Mutating an antibody Fv against a bacterial Fis family transcriptional regulator

The target is a bacterial Fis family transcriptional regulator: MKSSNPQIGSAFDDYLEAEDLLTEANEIAIKRVIAWQLQQEITSKQMTKTSVAKAMGTSRAAVDRLLDPTNTSVTLNTLGKAASVLGKRIKIELVEG

The starting antibody Fv, numbered sequentially along each chain, is: VH: QVQLQQSGPELVRPGASVKMSCKASGYTIADDETHWVKQRPGQALEWIGMIDGSDDKITLNQKFRGKATLNVDKSSNTAYMQLSSLTSEDSAVYYCARFDVDSDYWGQGTTLTVSS VL: DIQMTQSPASLSASVGETVTITCRASENIKSSLTWYQQKQGKSPQLLVYNAKNLAEGVPSRFSGSGSGTQFSLKINSLQPEDFGGYFCQHYLQTPYTFGGGTKLEVK

All structures here are computed models of the binder with its target, so every binding outcome is a prediction rather than a measurement.

1. Heavy-chain D52N, in CDR-H2, is predicted to be severely damaging. In the starting design, heavy-chain Asp52 forms a salt bridge with target Arg60, whereas the mutant cannot be placed reliably on the target. Asparagine keeps the size of aspartate and can still hydrogen-bond, so the missing negative charge is the likely cause. The starting sequence remains the working design, the one on which the next mutant is built.

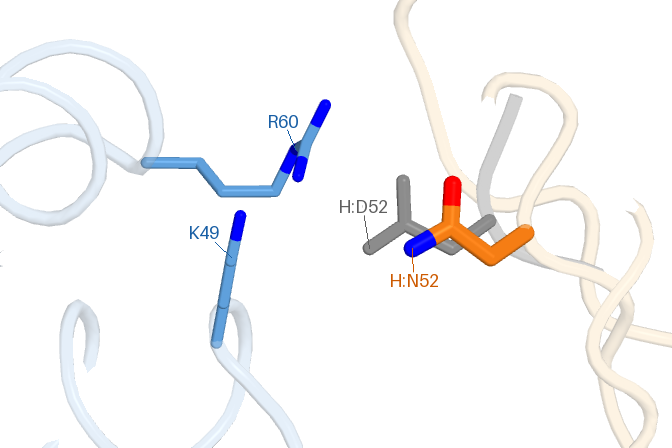
Heavy-chain D52N with target Lys49 and Arg60, showing the old side chain in gray, the new one in orange and target residues in blue. Each close-up shows one of several predicted models, with close polar atoms joined by dashes; only those that persist from model to model count as bonds in the text.

2. Heavy-chain D104T, in CDR-H3, is predicted to stabilize the complex. The aspartate forms a salt bridge with target Lys54, while the threonine makes no lasting contact. The backbone of heavy-chain Asp100 also loses its hydrogen bond to that lysine, but heavy-chain Asp55 gains a salt bridge with target Lys49. The new pairing may compensate, although the contacts do not clearly explain a net gain. This mutant becomes the working design.

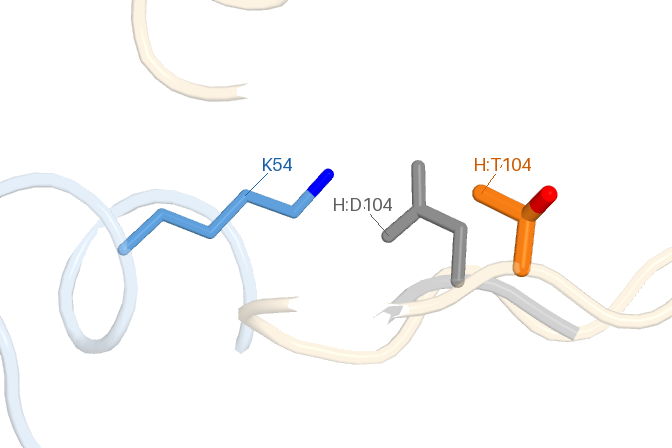
Heavy-chain D104T beside target Lys54.

3. The mutant combining heavy-chain D31N/S54A/D100W with light-chain L92N is expected to be a much weaker binder. Beforehand, heavy-chain Ser54 hydrogen-bonds to target Arg60, and the other three residues only graze the target. Alanine cannot make that bond, two negative charges disappear, and a bulky tryptophan arrives near target Thr50 and Lys54. No dependable binding geometry emerges, and the blame cannot be assigned to any one mutation. All four are discarded.

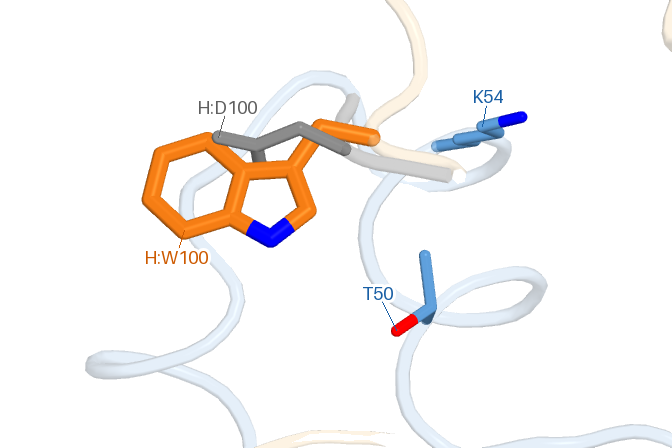
Heavy-chain D100W, overlaid on the earlier design's pose, with target Thr50 and Lys54.

4. Heavy-chain D52I/F99L/D100Y/V101T is predicted to destabilize the complex greatly. In the working design, heavy-chain Asp52 pairs with target Arg60, while in CDR-H3, Phe99 and Asp100 brush target Thr50 and Lys54, and Val101 rests against target Ala53 and Lys54. The mutant's own contacts are too uncertain to read. Given the first mutant, losing the charge at heavy-chain position 52 could be enough, so this rejected set says little about CDR-H3.

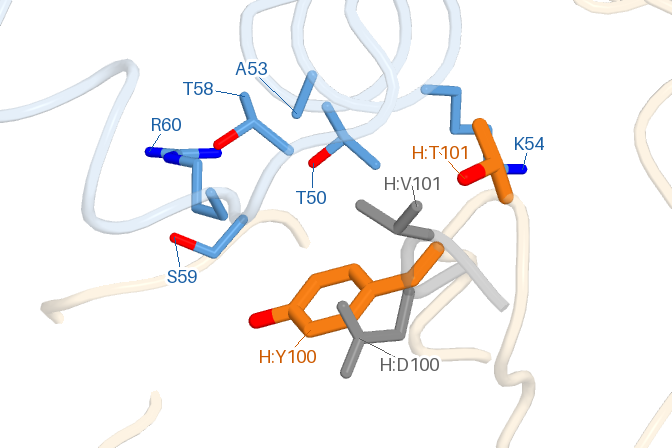
Heavy-chain D100Y/V101T, overlaid on the earlier design's pose, with target residues including Thr50, Ala53 and Lys54.

5. With heavy-chain S54R, in CDR-H2, the Fv is expected to be a far weaker binder. The small serine hydrogen-bonds to target Arg60, and with arginine in its place the model finds no convincing complex. A long, positively charged side chain probably repels the target's arginine and crowds the space around it. Serine stays.

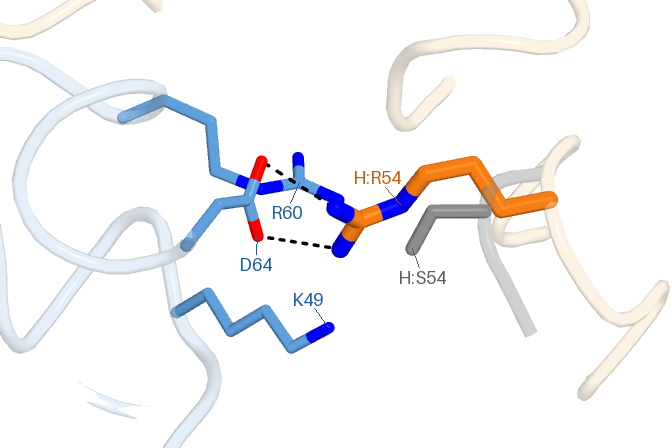
Heavy-chain S54R with target Lys49, Arg60 and Asp64.

6. Heavy-chain F99G, in CDR-H3, is predicted to be highly damaging. The phenylalanine makes only glancing contact with target Thr50 and Lys54, yet the mutant has no well-defined position on the target. Direct contacts do not account for so large an effect. The ring may support the loop from within, whereas glycine would leave a cavity and loosen the backbone. Phenylalanine is retained.

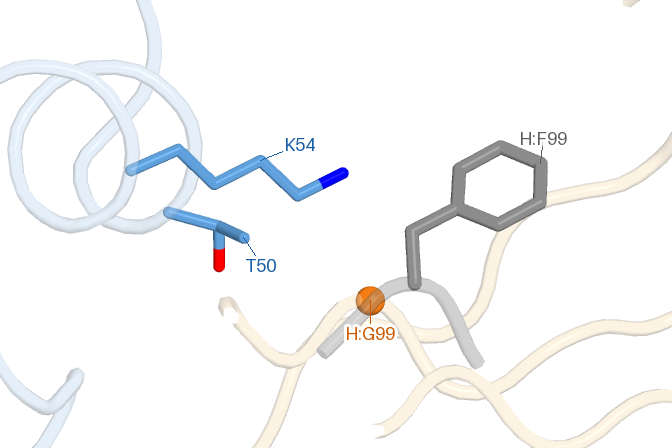
Heavy-chain F99G near target Thr50 and Lys54.

7. Together, heavy-chain D52S/F99Y/V101A and light-chain Y91F are predicted to destabilize the complex severely. The set removes the heavy-chain Asp52 salt bridge to target Arg60 and shortens the valine that lies against target Ala53 and Lys54. It also adds a hydroxyl to heavy-chain Phe99 and takes one from light-chain Tyr91, another neighbor of that lysine. No trustworthy arrangement results, and the set is dropped. The lost charge is again a suspect, though the other mutations may contribute.

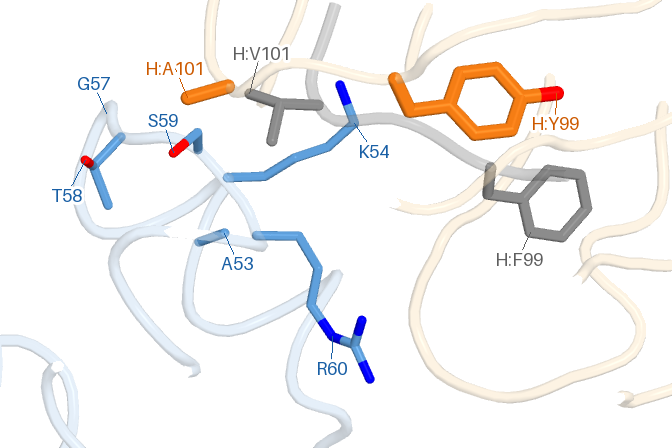
Heavy-chain F99Y/V101A with target residues including Ala53, Lys54, Gly57 and Thr58.

8. Heavy-chain D31L, in CDR-H1, is expected to give a much weaker binder. The aspartate sits at the fringe of the interface, just reaching target Arg60 and Asp64, and the leucine mutant cannot be positioned with any certainty. Such slight contacts do not explain the loss. The aspartate may help through longer-range attraction to the arginine or by maintaining the shape of its loop, and it stays in the working design.

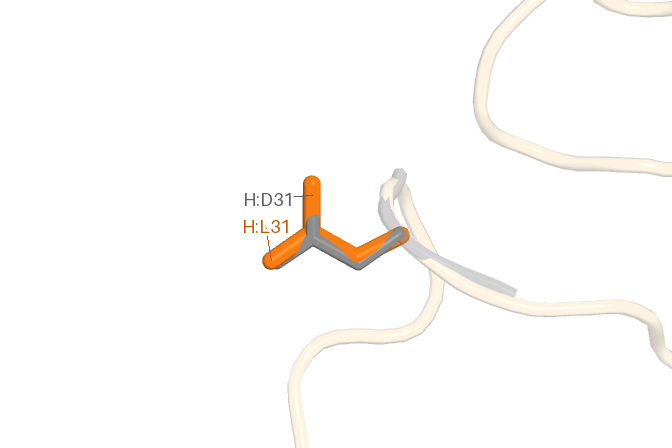
Heavy-chain D31L, with no target residue near enough to be drawn.

9. Light-chain Y96F, in CDR-L3, is predicted to be advantageous. The tyrosine hydrogen-bonds to target Thr48, whereas the phenylalanine packs against target Thr48 and Ser51. The backbone hydrogen bond from heavy-chain Asp100 to target Lys54 also returns. A hydroxyl must shed water to enter an interface, and here its hydrogen bond may not repay that cost, leaving a plain ring as the better fit. The mutation joins heavy-chain D104T in the working design.

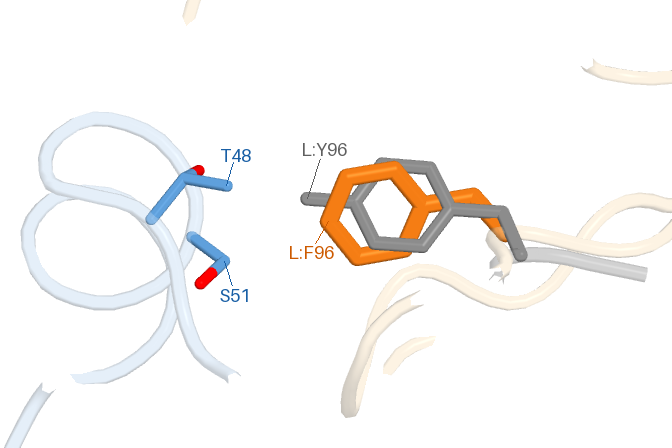
Light-chain Y96F with target Thr48 and Ser51.

10. Heavy-chain E33H, in CDR-H1, is predicted to destabilize the complex sharply. The glutamate hydrogen-bonds to and lies against target Thr48 and Thr50, bonds to the backbone of target Lys49 and Thr50, and forms a salt bridge with target Arg60. With histidine, no reliable binding mode is found. A mostly neutral ring probably cannot reproduce a network organized around a charged carboxylate, and the glutamate is kept.

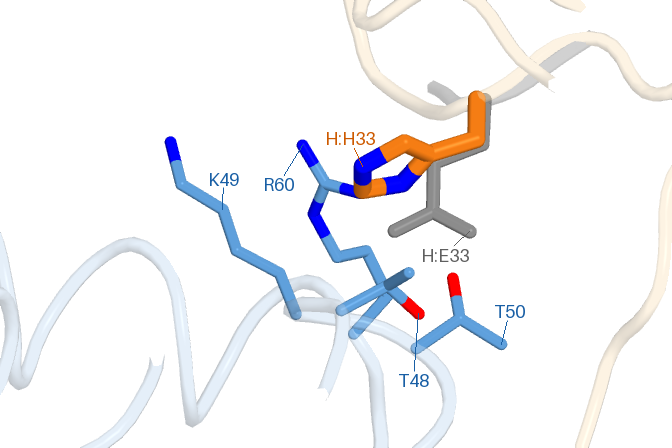
Heavy-chain E33H, overlaid on the earlier design's pose, with target Thr48, Lys49, Thr50 and Arg60.

11. Heavy-chain S103K, in CDR-H3, is predicted to be tolerated, with no clear gain or loss. Neither serine nor lysine holds a steady contact with the target, which probably explains why the extra length and charge matter little. The backbone hydrogen bond between heavy-chain Asp100 and target Lys54 disappears, suggesting that this bond is not decisive. The working design is unchanged.

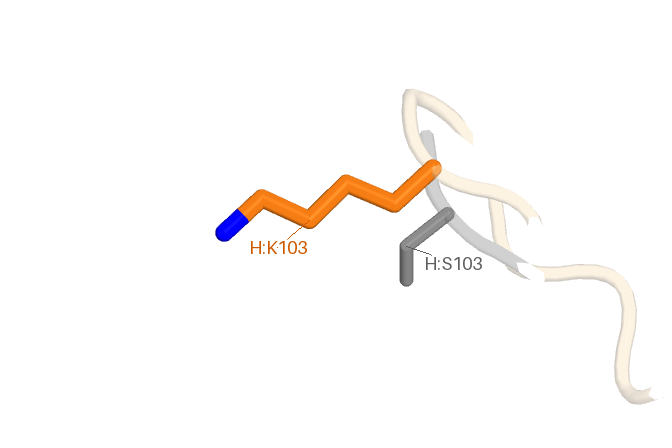
Heavy-chain S103K, with no target residue close enough to appear.

12. Heavy-chain T104D, which restores the starting residue, is predicted to leave the complex about as stable as before. Where threonine makes no lasting contact, aspartate recovers the salt bridge to target Lys54, and heavy-chain Val101 gains packing against target Thr58. Threonine's earlier advantage is thus not seen alongside light-chain Phe96, so the preference may depend on the surrounding sequence. The working design keeps threonine.

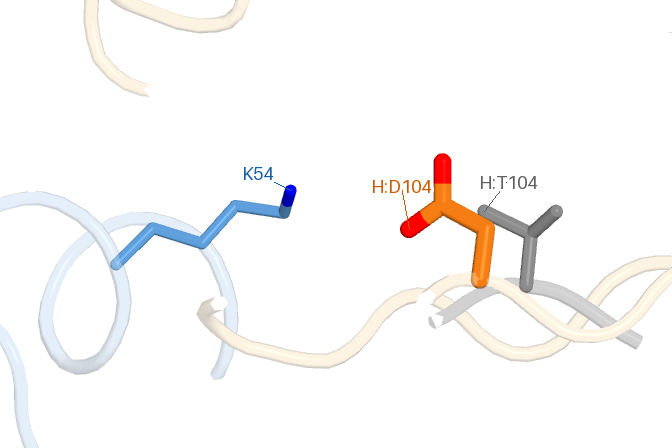
Heavy-chain T104D beside target Lys54.

13. The light-chain Q93M mutant, altered in CDR-L3, is expected to be neither a stronger nor a weaker binder. Glutamine and methionine both lie against target Gln46. They have similar reach, so this contact seems to depend on side-chain shape more than on the polar amide. The mutation is not carried forward.

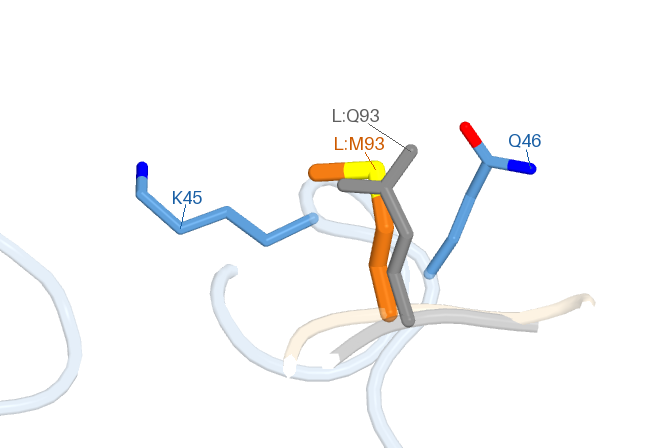
Light-chain Q93M with target Lys45 and Gln46.

14. In CDR-H2, heavy-chain M50L is predicted to be tolerated but without benefit. Leucine covers target Thr48 just as methionine does. Either medium-sized nonpolar side chain, branched or not, appears to offer the threonine an adequate packing surface. Methionine remains in the working design.

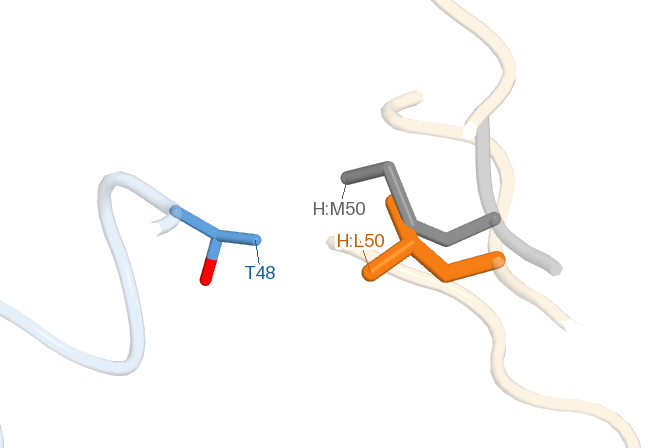
Heavy-chain M50L next to target Thr48.

15. Heavy-chain E33S is predicted to be very damaging. The glutamate ties together target Thr48, Lys49, Thr50 and Arg60, and the serine mutant settles into no credible complex. Serine can hydrogen-bond, but it is short and uncharged. Since a small polar residue fares as poorly as histidine, crowding alone is an unlikely explanation, and the site probably needs the carboxylate itself. The mutation is rejected.

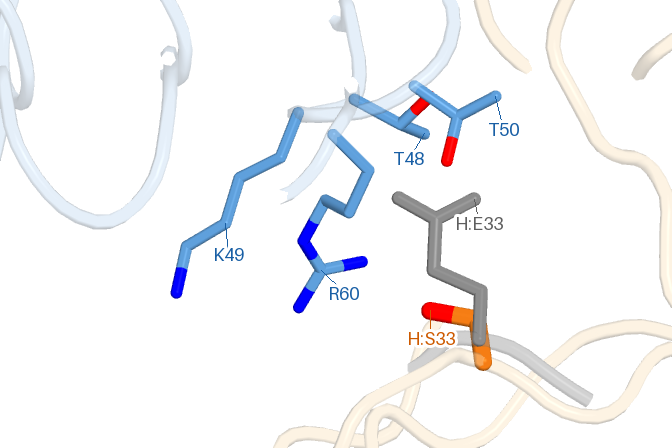
Heavy-chain E33S with target Thr48, Lys49, Thr50 and Arg60.

16. Combining heavy-chain D52E/D100R/V101I with light-chain Y91R is expected to produce a far weaker binder. In the working design, heavy-chain Asp52 pairs with target Arg60, and the other three residues all contact target Lys54. The mutant's placement is unresolved. Two new arginines near that lysine could repel it, while glutamate and isoleucine may be too large despite their conserved chemistry. These possibilities cannot be separated, and none of the mutations is kept.

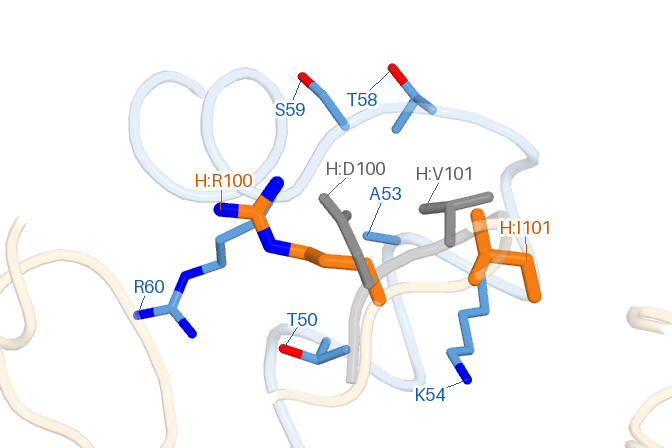
Heavy-chain D100R/V101I, overlaid on the earlier design's pose, with target residues including Ala53, Lys54 and Thr58.

17. Heavy-chain S103K/T104D with light-chain S32M/L92A is predicted to stabilize the complex. In CDR-L1, light-chain Ser32 has no steady contact, but methionine reaches the nonpolar side chains of target Met47 and Ala55. Light-chain Leu92 skims target Met47 and Ser51, and the alanine replacing it skims target Lys45 and Met47. Heavy-chain Asp104 regains its salt bridge to target Lys54, while heavy-chain Lys103 holds no contact. Elsewhere, light-chain Lys30 and Asn50 gain hydrogen bonds to the backbone of target Val85 and Lys54, respectively, and heavy-chain Val101 meets target Thr58. Each heavy-chain mutation is neutral alone, which makes the broader light-chain contact a plausible explanation, but neither light-chain mutation is tested separately and the four may cooperate. This mutant becomes the working design.

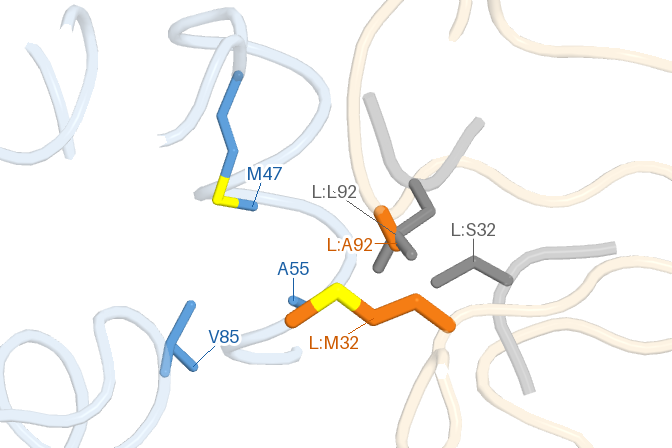
Light-chain S32M/L92A with target Met47, Ala55 and Val85.

18. Heavy-chain D31P is predicted to be damaging. Proline makes the same marginal contacts with target Arg60 and Asp64 as aspartate, so the contacts do not explain the decline. As with leucine at this position, the loss of negative charge or a change in CDR-H1 shape may be responsible. Aspartate is retained.

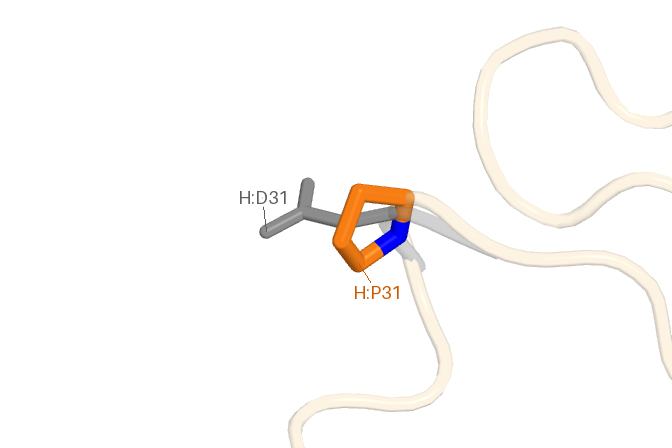
Heavy-chain D31P, with no target residue close enough to be shown.

The best design overall is mutant 17, which differs from the start by heavy-chain S103K and light-chain S32M/L92A/Y96F, with heavy-chain position 104 back at aspartate. It is expected to be a much stronger binder than the starting Fv, although its interface is modeled with only moderate confidence.

Its sequence is: VH: QVQLQQSGPELVRPGASVKMSCKASGYTIADDETHWVKQRPGQALEWIGMIDGSDDKITLNQKFRGKATLNVDKSSNTAYMQLSSLTSEDSAVYYCARFDVDKDYWGQGTTLTVSS VL: DIQMTQSPASLSASVGETVTITCRASENIKSMLTWYQQKQGKSPQLLVYNAKNLAEGVPSRFSGSGSGTQFSLKINSLQPEDFGGYFCQHYAQTPFTFGGGTKLEVK

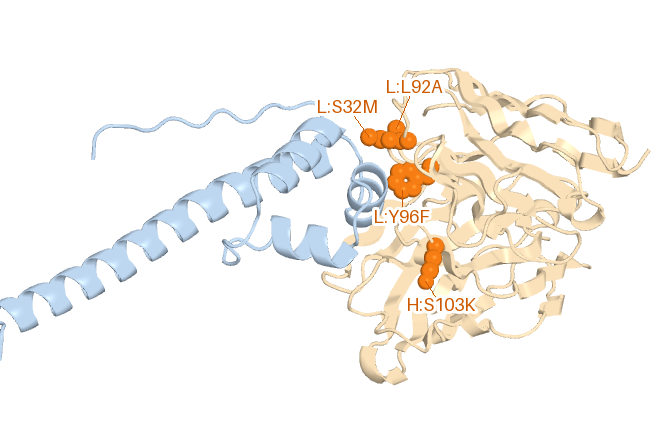
The whole final complex, with the target in pale blue, the binder in pale orange and the side chains that differ from the start as orange spheres.

For this target, the predictions favor acidic and small polar side chains around its Arg60. Heavy-chain Glu33 and Asp52 supply the salt bridges, with the glutamate also gripping target Thr48 through Thr50, and heavy-chain Ser54 adds a hydrogen bond. They also favor keeping heavy-chain Asp31 and the ring of heavy-chain Phe99, which matter more than their light contacts suggest.

Nonpolar packing is favored beside this polar center. Target Thr48 is suited by phenylalanine at light-chain position 96 and by methionine or leucine at heavy-chain position 50. In the best model, light-chain Met32, introduced together with light-chain Ala92, covers target Met47 and Ala55. Light-chain Tyr91 lies against target Ser51, Lys54 and Ala55, heavy-chain Val101 meets target Gly57 and Thr58, and the backbone of light-chain Thr94 bonds to target Gln46. Heavy-chain positions 103 and 104 and light-chain position 93 allow some choice.

The predictions argue against neutralizing the acids near target Arg60, placing a long positive side chain beside it, or reducing heavy-chain Phe99 to glycine. Bulky or positive replacements around target Lys54 also call for caution, although the evidence there comes only from combined mutations.